The target is the flagellar hook-basal body complex protein FliE, possibly only one domain of it, and the binder is a 75-residue minibinder. The structures and outcomes here are all computed, not measured: a structural model considers them likely, but nobody has verified them.

Target, FliE: MKIGSIGWFDSIKKIESSNQNQVEKKGKVFEDFYKTAMEMIEQTNTLQKEADQIGLDFAMGKTDNIHNVIIAQEKAGIALQFTVQVHNKVLEAYNEIMRIQL

Starting binder: DEEESEEEKEEKREKIYAIADELDKIADDIEAEILAISAEGDDEESEEIIEFLEELKKQVEKIVKLLEKALKELE

Backbone model:
């Protein structure tokens, strides 16, 4: 599966909706865990949008501040890198917890 | 499926706690990035990235605490 487009984030939101329903079935003990992880994904989405907008403004000549482009893109890249790692571990833990349930 | 023994249940809990430990290591990796950026300079660009990384680290640490709490409440 390719990652790195707005369509990828839409796919994540669909998975998030389905998993949210299962979390509610298992009770509230996992709701805070899962919600906090999803907030991290939403923060990354916001940074990606901001980096795209700043890059577009620079390409269109609306700004010549290359430092802002570099910072915004570095933040988005770092956020994505760590968010993917966290998300993979969250899914791994979620699957193990669902298997433990009596 | 089949009824789990106490040993099998403990092995699964240890696996989930190992996942929590891996998340702690991700938080450590974020801290290492903060230190590396700090060593390069203390300008406005670096501080803005460091502040973001500090917030990201806090989010990971919170996730770890919530996972461990959830595991204890399921025991």

The starting design docks two helices on the target. On helix 1, Ile16, Ile19, Leu23, Ile26 and Ile30 form a greasy stripe along the target's stretch from Phe82 to Ile97, and Lys15 forms a salt bridge with the target's Glu96. On helix 2, Phe52, Leu53, Leu56, Val60, Ile63, Leu66 and Leu67 run from the target's Leu47 and Ala79 towards its Phe33, while Ala70 and Leu74 reach its Phe30. Glu48 pairs with the target's Lys75. Each trial below changes two residues of the current lead.

Trial 1 combines Lys12 to Asp, early in helix 1, with Glu73 to Arg, near the end of helix 2. In this binder, the pair is predicted not to alter binding, so the start remains the current lead. Lys12 only grazes the target's Arg99; Asp12 forms a salt bridge with it and touches Ile100, but sits near Glu96, and Lys15 loses its own salt bridge there. Arg73 moves from grazing Val29 to touching Lys25. The new attraction to Arg99 is probably offset by the negative charge of Glu96.

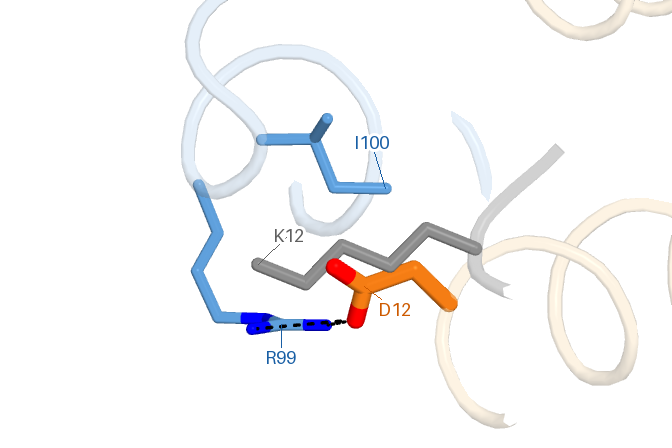
Lys12 to Asp in close-up, with the old side chain gray, the new one orange and the target's Arg99 and Ile100 blue. Here and below, any dashes link polar atoms that lie close in one sampled model; a bond that most other predictions lack is treated as absent in the text.

Trial 2 combines Ile26 to Ala, midway along helix 1, with Leu71 to Val on helix 2. Carrying both, the binder is predicted to be impaired in binding relative to the current lead, which stays. Ile26 rests on the target's Gln85 and Val86, whereas Ala26 hardly reaches either. Residue 71 has no steady target contact before or after. The likely reason is lost greasy surface at 26, though the trial doesn't separate the two mutations.

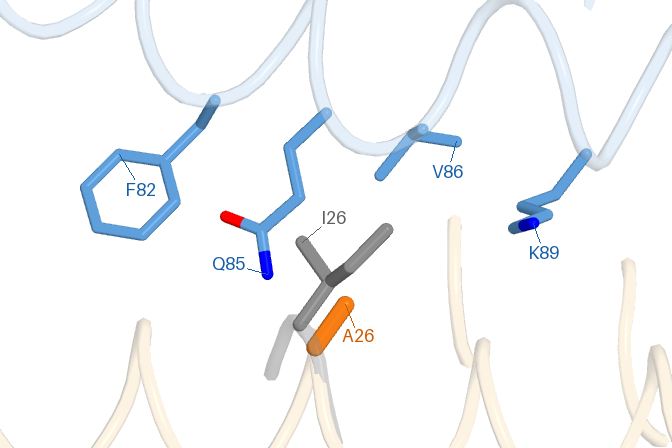
Ile26 to Ala in close-up, with the target's Phe82, Gln85, Val86 and Lys89.

Trial 3 combines Phe52 to Glu and Ile63 to Lys, both on helix 2. Binding with this pair is predicted to hold, and the lead is unchanged. Phe52 covers the target's Leu47, Lys75 and Ala79; Glu52 keeps only Leu47. Lys63 keeps Ile63's contacts with Phe33, Thr36 and Ala37, adds Met40 and Val86, and hydrogen-bonds to the backbone of Thr36. Lysine's long chain plausibly makes up for what is lost at 52.

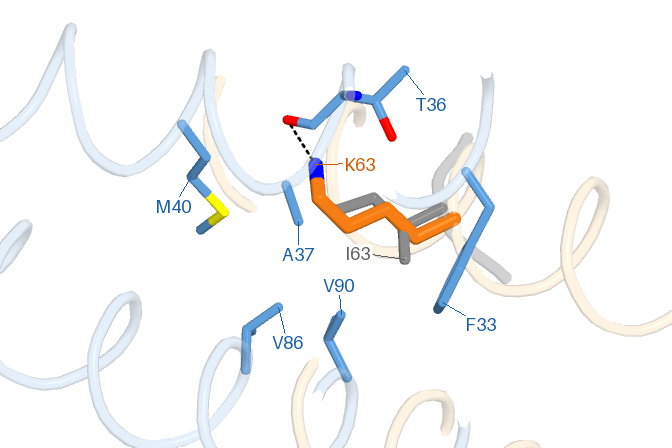
Ile63 to Lys in close-up, with the target's Phe33, Thr36, Ala37, Met40, Val86 and Val90.

Trial 4 combines Leu23 to Arg on helix 1 with Glu48 to Asp on helix 2. In this binder, the pair is predicted to reduce binding strongly, so neither mutation is kept. Leu23 normally sits on the target's Val86 and Lys89, and Glu48 pairs with Lys75. The model can't settle on a reliable placement for the mutant, so its new contacts can't be read. One plausible problem is Arg23's positive charge so near Lys89.

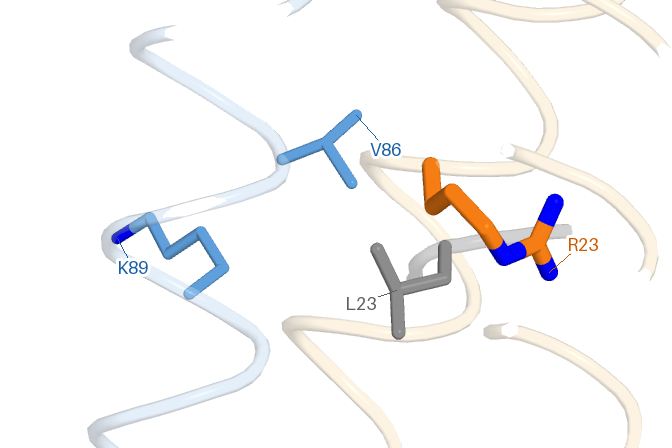
Leu23 to Arg in close-up, with the target's Val86 and Lys89.

Trial 5 combines Asp29 to Ser, late in helix 1, with Leu74 to Tyr, near the end of helix 2. Carrying both, the binder is predicted to be unchanged in binding relative to the current lead, which stays. Residue 29 grazes the target's Phe82 either way. Leu74 touches Phe30, while Tyr74 touches Ile100 instead. One greasy contact seems to replace another.

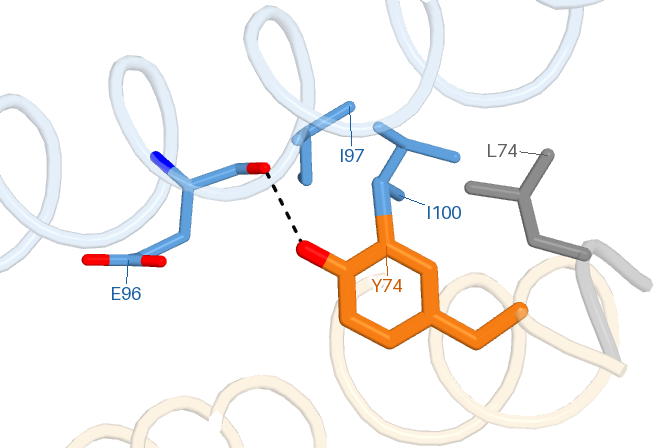
Leu74 to Tyr in close-up, the old binder laid onto the new pose, with the target's Glu96, Ile97 and Ile100.

Trial 6 combines Asp29 to Tyr on helix 1 with Ile63 to Phe on helix 2. Binding with this pair is predicted to worsen, and the lead stays as it was. Tyr29 gains a proper contact with the target's Phe82. Phe63 gives up Phe33 but keeps Thr36 and Ala37, and adds Met40, Val86 and Val90. More contacts don't mean a better prediction here; perhaps the bulkier ring fits poorly at 63, but the mutations came together.

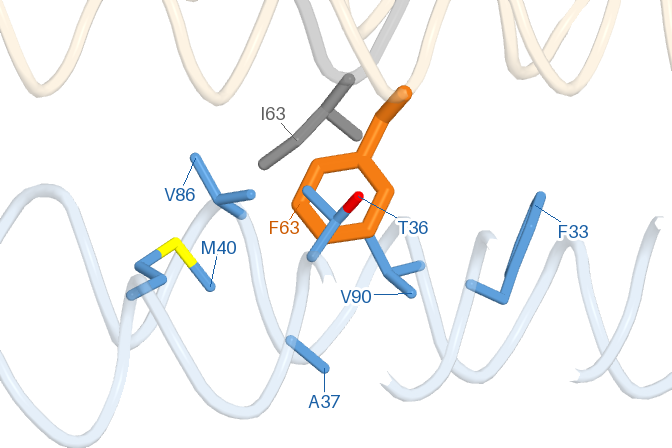
Ile63 to Phe in close-up, with the target's Phe33, Thr36, Ala37, Met40, Val86 and Val90.

Trial 7 combines Ile19 to Asp on helix 1 with Leu71 to Met on helix 2. In this binder, the pair is predicted not to alter binding, and the lead is retained. Ile19 lies against the target's Lys89, Glu92 and Ala93. Asp19 sits near Glu92, a like charge, but hydrogen-bonds to the backbone of Ala93. Met71 newly reaches Ile97, and Lys15 loses its salt bridge with Glu96. The new contacts may balance the repulsion and the lost greasy surface.

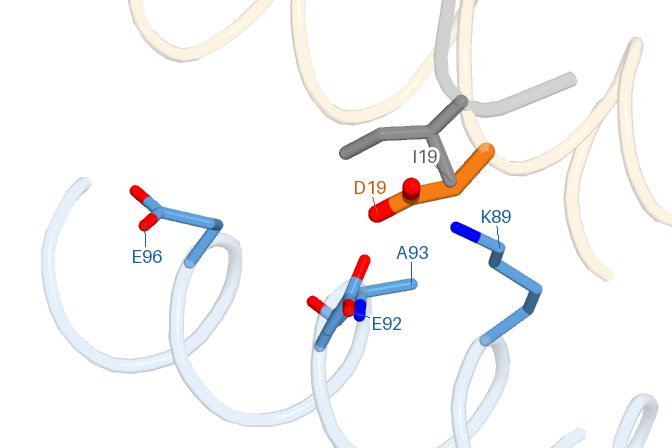
Ile19 to Asp in close-up, with the target's Lys89, Glu92, Ala93 and Glu96.

Trial 8 combines Asp42 to Pro, in the loop between the helices, with Lys62 to Leu on helix 2. Carrying both, the binder is predicted to be unchanged in binding relative to the current lead, which stays. Residue 42 has no steady target contact in either version, and residue 62 touches the target's Thr36 in both. With the contacts this similar, a level result is unsurprising.

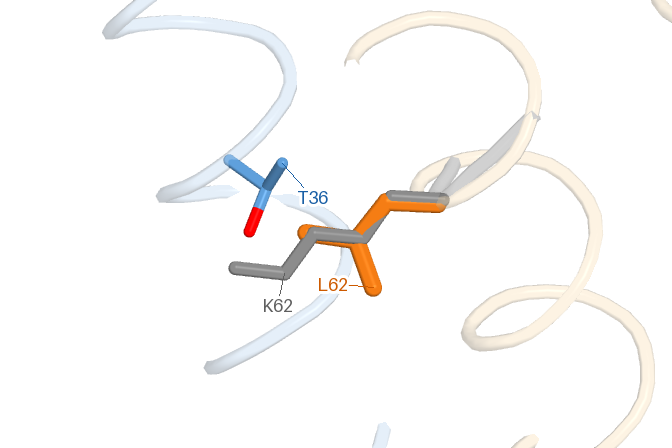
Lys62 to Leu in close-up, with the target's Thr36.

Trial 9 combines Phe52 to Trp and Ala70 to Lys, both on helix 2. Binding with this pair is predicted to worsen, and neither mutation is carried forward. Trp52 keeps the target's Leu47 and Ala79 but loses Lys75. Lys70 leaves Phe30 for Ile97, and Leu56 loses Met40. Tryptophan may be too large for this spot, though Lys70 could equally be responsible.

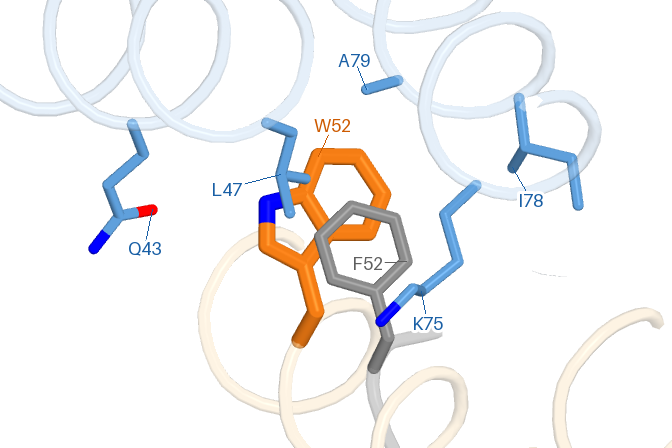
Phe52 to Trp in close-up, with the target's Gln43, Leu47, Lys75, Ile78 and Ala79.

Trial 10 combines Lys12 to Arg and Ile16 to Leu, both on helix 1. In this binder, the pair is predicted to boost binding by a large margin, and the double mutant becomes the current lead. Lys12 only grazes the target's Arg99, while Arg12 lies against Glu96. Ile16 touches Ile97; Leu16 touches Ala93 and Glu96. Arginine's positive charge suits Glu96, but the contacts don't fully explain so large a gain, nor show which mutation matters more.

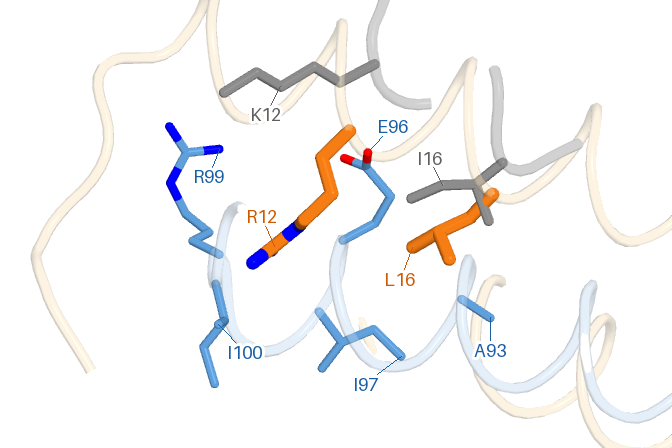
Lys12 to Arg and Ile16 to Leu in close-up, with the target's Ala93, Glu96, Ile97, Arg99 and Ile100.

Trial 11 combines Phe52 to Leu and Leu71 to Ile, both on helix 2. Carrying both, the binder is predicted to be improved in binding relative to the current lead, and it takes over that role. Leu52 keeps the target's Leu47 and Lys75 but drops Ala79. Around it, Ile49 gains Lys75, Leu53 gains Phe82 and Glu55 hydrogen-bonds to Gln43. Residue 71 still has no steady target contact. A smaller side chain at 52 may let its neighbors settle closer, but the credit stays shared.

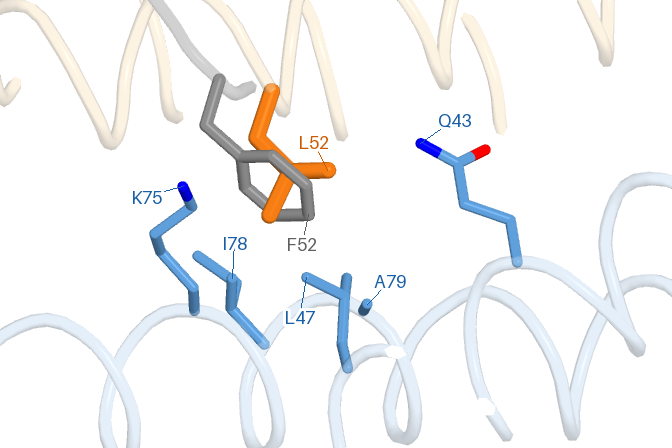
Phe52 to Leu in close-up, with the target's Gln43, Leu47, Lys75, Ile78 and Ala79.

Trial 12 combines Glu45 to Lys and Leu56 to Gln, both on helix 2. Binding with this pair is predicted to hold, and the lead is unchanged. Glu45 hydrogen-bonds to the target's His67 and touches Ile71; Lys45 keeps Ile71 and forms a salt bridge with Glu74. Gln56 keeps Met40 and Ala79, adding hydrogen bonds to Thr83 and the backbone of Ala79. Ile49, however, loses Glu74 and Lys75. Polar gains probably offset those losses.

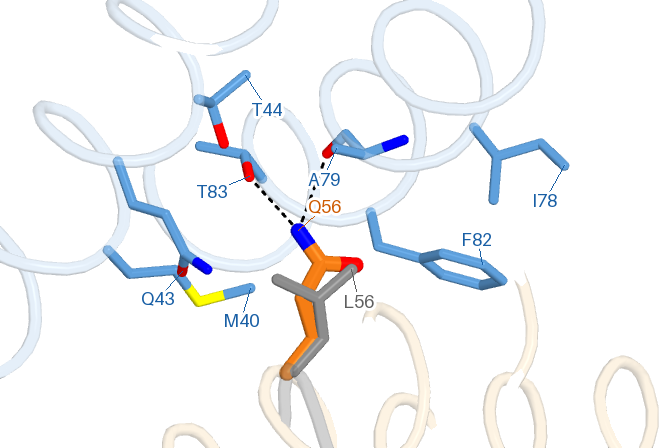
Leu56 to Gln in close-up, with the target's Met40, Gln43, Thr44, Ile78, Ala79, Phe82 and Thr83.

Trial 13 combines Glu22 to Gln on helix 1 with Lys69 to Trp on helix 2. In this binder, the pair is predicted not to alter binding, and the lead stays. Glu22 forms a salt bridge with the target's Lys89 but sits near the like-charged Glu92. Gln22 swaps the salt bridge for a hydrogen bond to Lys89. Residue 69 touches Val29 in both versions. Losing the attraction and the repulsion together may roughly cancel.

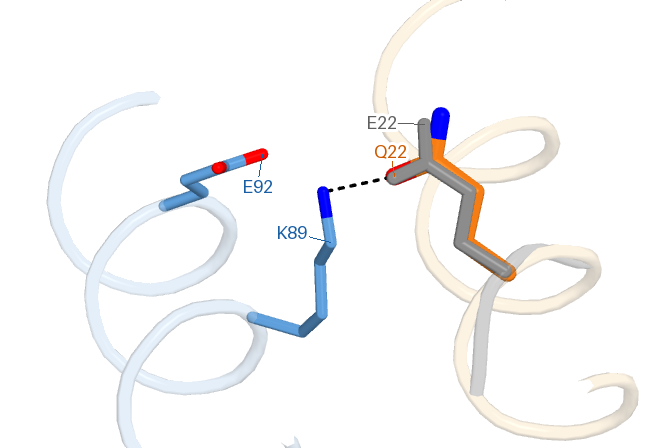
Glu22 to Gln in close-up, with the target's Lys89 and Glu92.

Trial 14 combines Glu48 to Trp and Val60 to Lys, both on helix 2. Carrying both, the binder is predicted to be severely impaired in binding relative to the current lead, which stays. Glu48 touches the target's Ile71 and pairs with Lys75; Trp48 instead touches Glu50, Ile54 and Ala76. Val60 sits on Met40, while Lys60 has no steady target contact. Losing the negative charge opposite Lys75 is a plausible cause, but so is losing the greasy contact at 60.

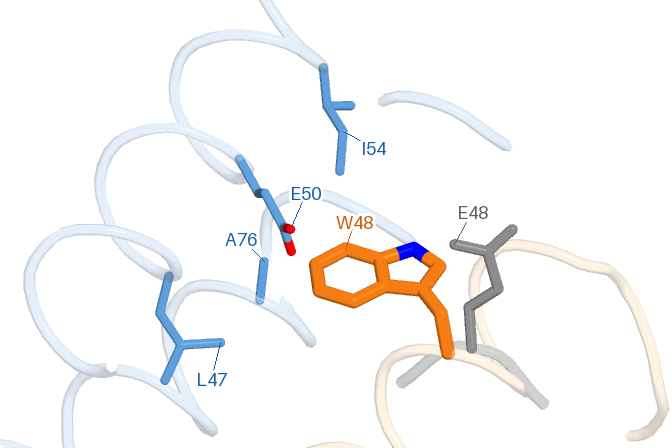
Glu48 to Trp in close-up, the old binder laid onto the new pose, with the target's Leu47, Glu50, Ile54 and Ala76.

Trial 15 combines Arg12 to His on helix 1 with Glu45 to Tyr on helix 2. Binding with this pair is predicted to hold, and the lead is unchanged. His12 hydrogen-bonds to the target's Glu96 and touches Arg99 and Ile100. Tyr45 loses the hydrogen bond to His67, keeps Ile71 and adds Glu74. Both positions still engage the target, which probably explains the level result.

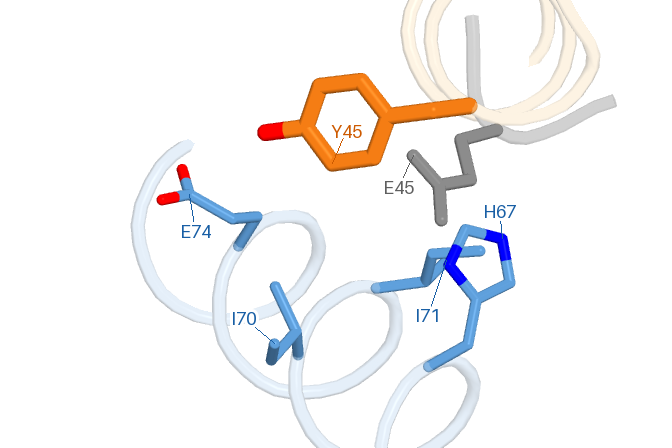
Glu45 to Tyr in close-up, with the target's His67, Ile70, Ile71 and Glu74.

Trial 16 combines Glu68 to Lys and Glu73 to Gln, both on helix 2. In this binder, the pair is predicted not to alter binding, so the lead remains. Residue 68 has no steady target contact with either side chain, and residue 73 touches the target's Val29 in both. Val29 is uncharged, so losing a charge at 73 probably costs little.

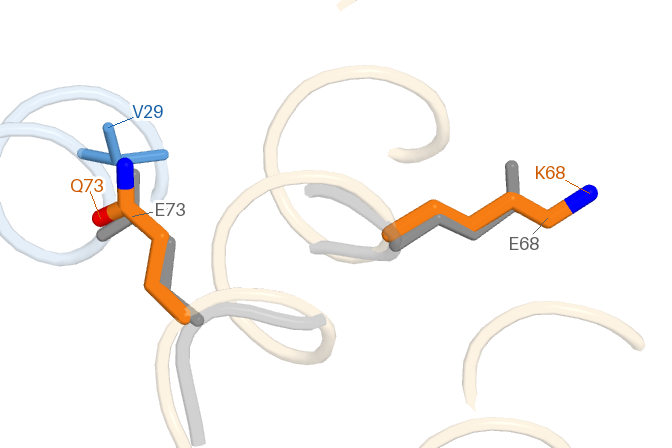
Glu68 to Lys and Glu73 to Gln in close-up, with the target's Val29.

Trial 17 combines Arg12 to Gly on helix 1 with Ile63 to Trp on helix 2. Carrying both, the binder is predicted to be severely impaired in binding relative to the current lead, which stays. Gly12 barely brushes the target's Glu96 and Ile100. Trp63 keeps Phe33, Thr36 and Ala37 and adds Val90, while Val60 loses Met40. Glycine has no side chain to hold Glu96, and tryptophan may crowd 63; the trial can't apportion the damage.

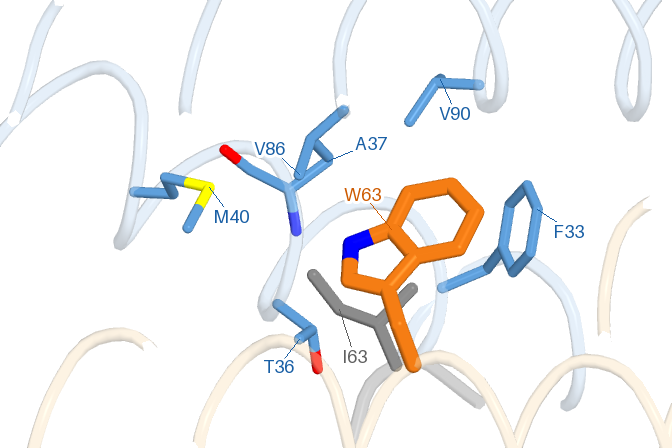
Ile63 to Trp in close-up, with the target's Phe33, Thr36, Ala37, Met40, Val86 and Val90.

Trial 18 combines Asp43 to Gly, in the loop, with Glu73 to Gln on helix 2. Binding with this pair is predicted to hold, and the lead is unchanged. Residue 43 has no steady target contact before or after, and Gln73 touches the target's Val29 just as Glu73 does. Nothing at the interface changes enough to suggest a shift.

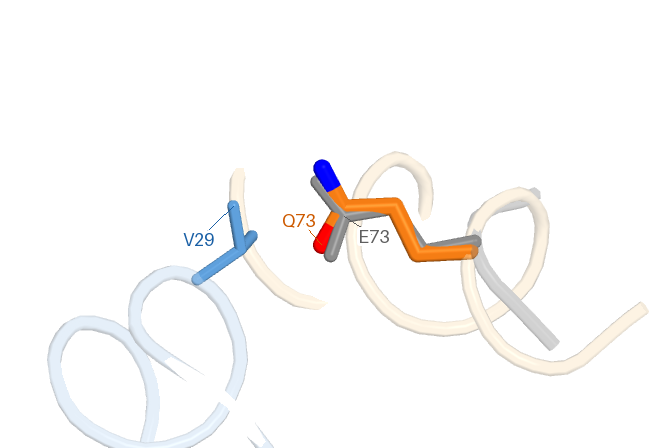
Glu73 to Gln in close-up, with the target's Val29.

Trial 19 combines Arg12 to His and Arg13 to Leu, both on helix 1. In this binder, the pair is predicted not to alter binding, and the lead stays. His12 still touches the target's Glu96, hydrogen-bonds to it, and adds Arg99 and Ile100. Arg13 has no steady target contact, and Leu13 only skims Ile100. Keeping a polar partner for Glu96 is probably enough to hold level.

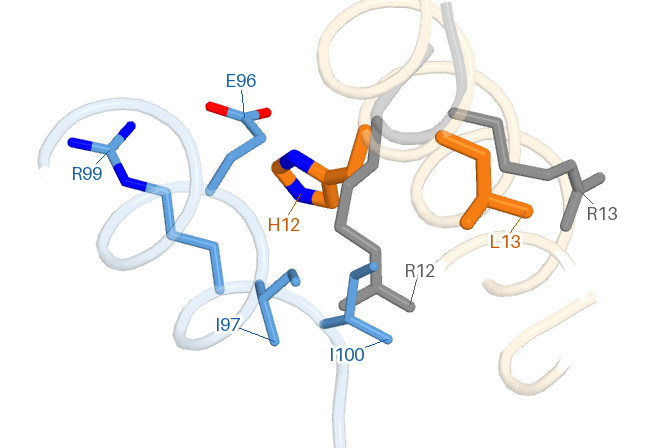
Arg12 to His and Arg13 to Leu in close-up, with the target's Glu96, Ile97, Arg99 and Ile100.

The best design overall is therefore the lead from trial 11, carrying Lys12 to Arg, Ile16 to Leu, Phe52 to Leu and Leu71 to Ile. It is predicted to bind far better than the start, with a confidently modelled interface.

Final binder: DEEESEEEKEERREKLYAIADELDKIADDIEAEILAISAEGDDEESEEIIELLEELKKQVEKIVKLLEKAIKELE

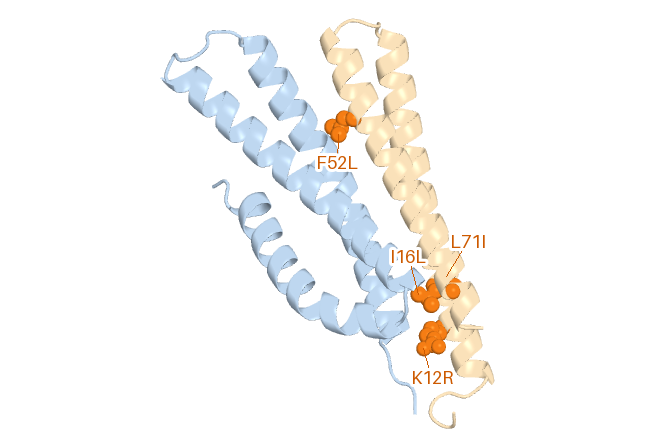
The whole final complex, target pale blue and binder pale orange, with the side chains that differ from the start as orange spheres.

So what does this target want from a binder? On helix 1, the predictions favor a greasy stripe at 16, 23, 26 and 30 against the target's Phe82 to Ile97 stretch. Shrinking 26 or charging 23 appears only in pairs that do worse, while 19 tolerates Asp in its one trial. At 12, facing Glu96, Arg belongs to the pair with the largest gain and His holds level twice. Gly there appears only in a pair that fails badly.

On helix 2, the predictions favor a modest greasy residue at 52: Leu is in a winning pair, Glu holds, and Trp is in a losing one. At 63, Ile or Lys looks safer than Phe or Trp, though both aromatics came with other mutations. Glu48, opposite Lys75, is best left alone, since both pairs that change it do far worse. Val60 on Met40 also deserves caution. Leu56 tolerates Gln, which can hydrogen-bond while keeping its greasy contacts.

Positions 22, 45, 62, 69 and 73 accept the substitutions tried, as do 42, 43 and 68, which lack steady target contact. Residue 71 remains open: its changes accompany a loss, a level result and a gain. Above all, avoid counting contacts as success: bulky aromatics at 63 add some, yet their pairs are predicted to bind worse.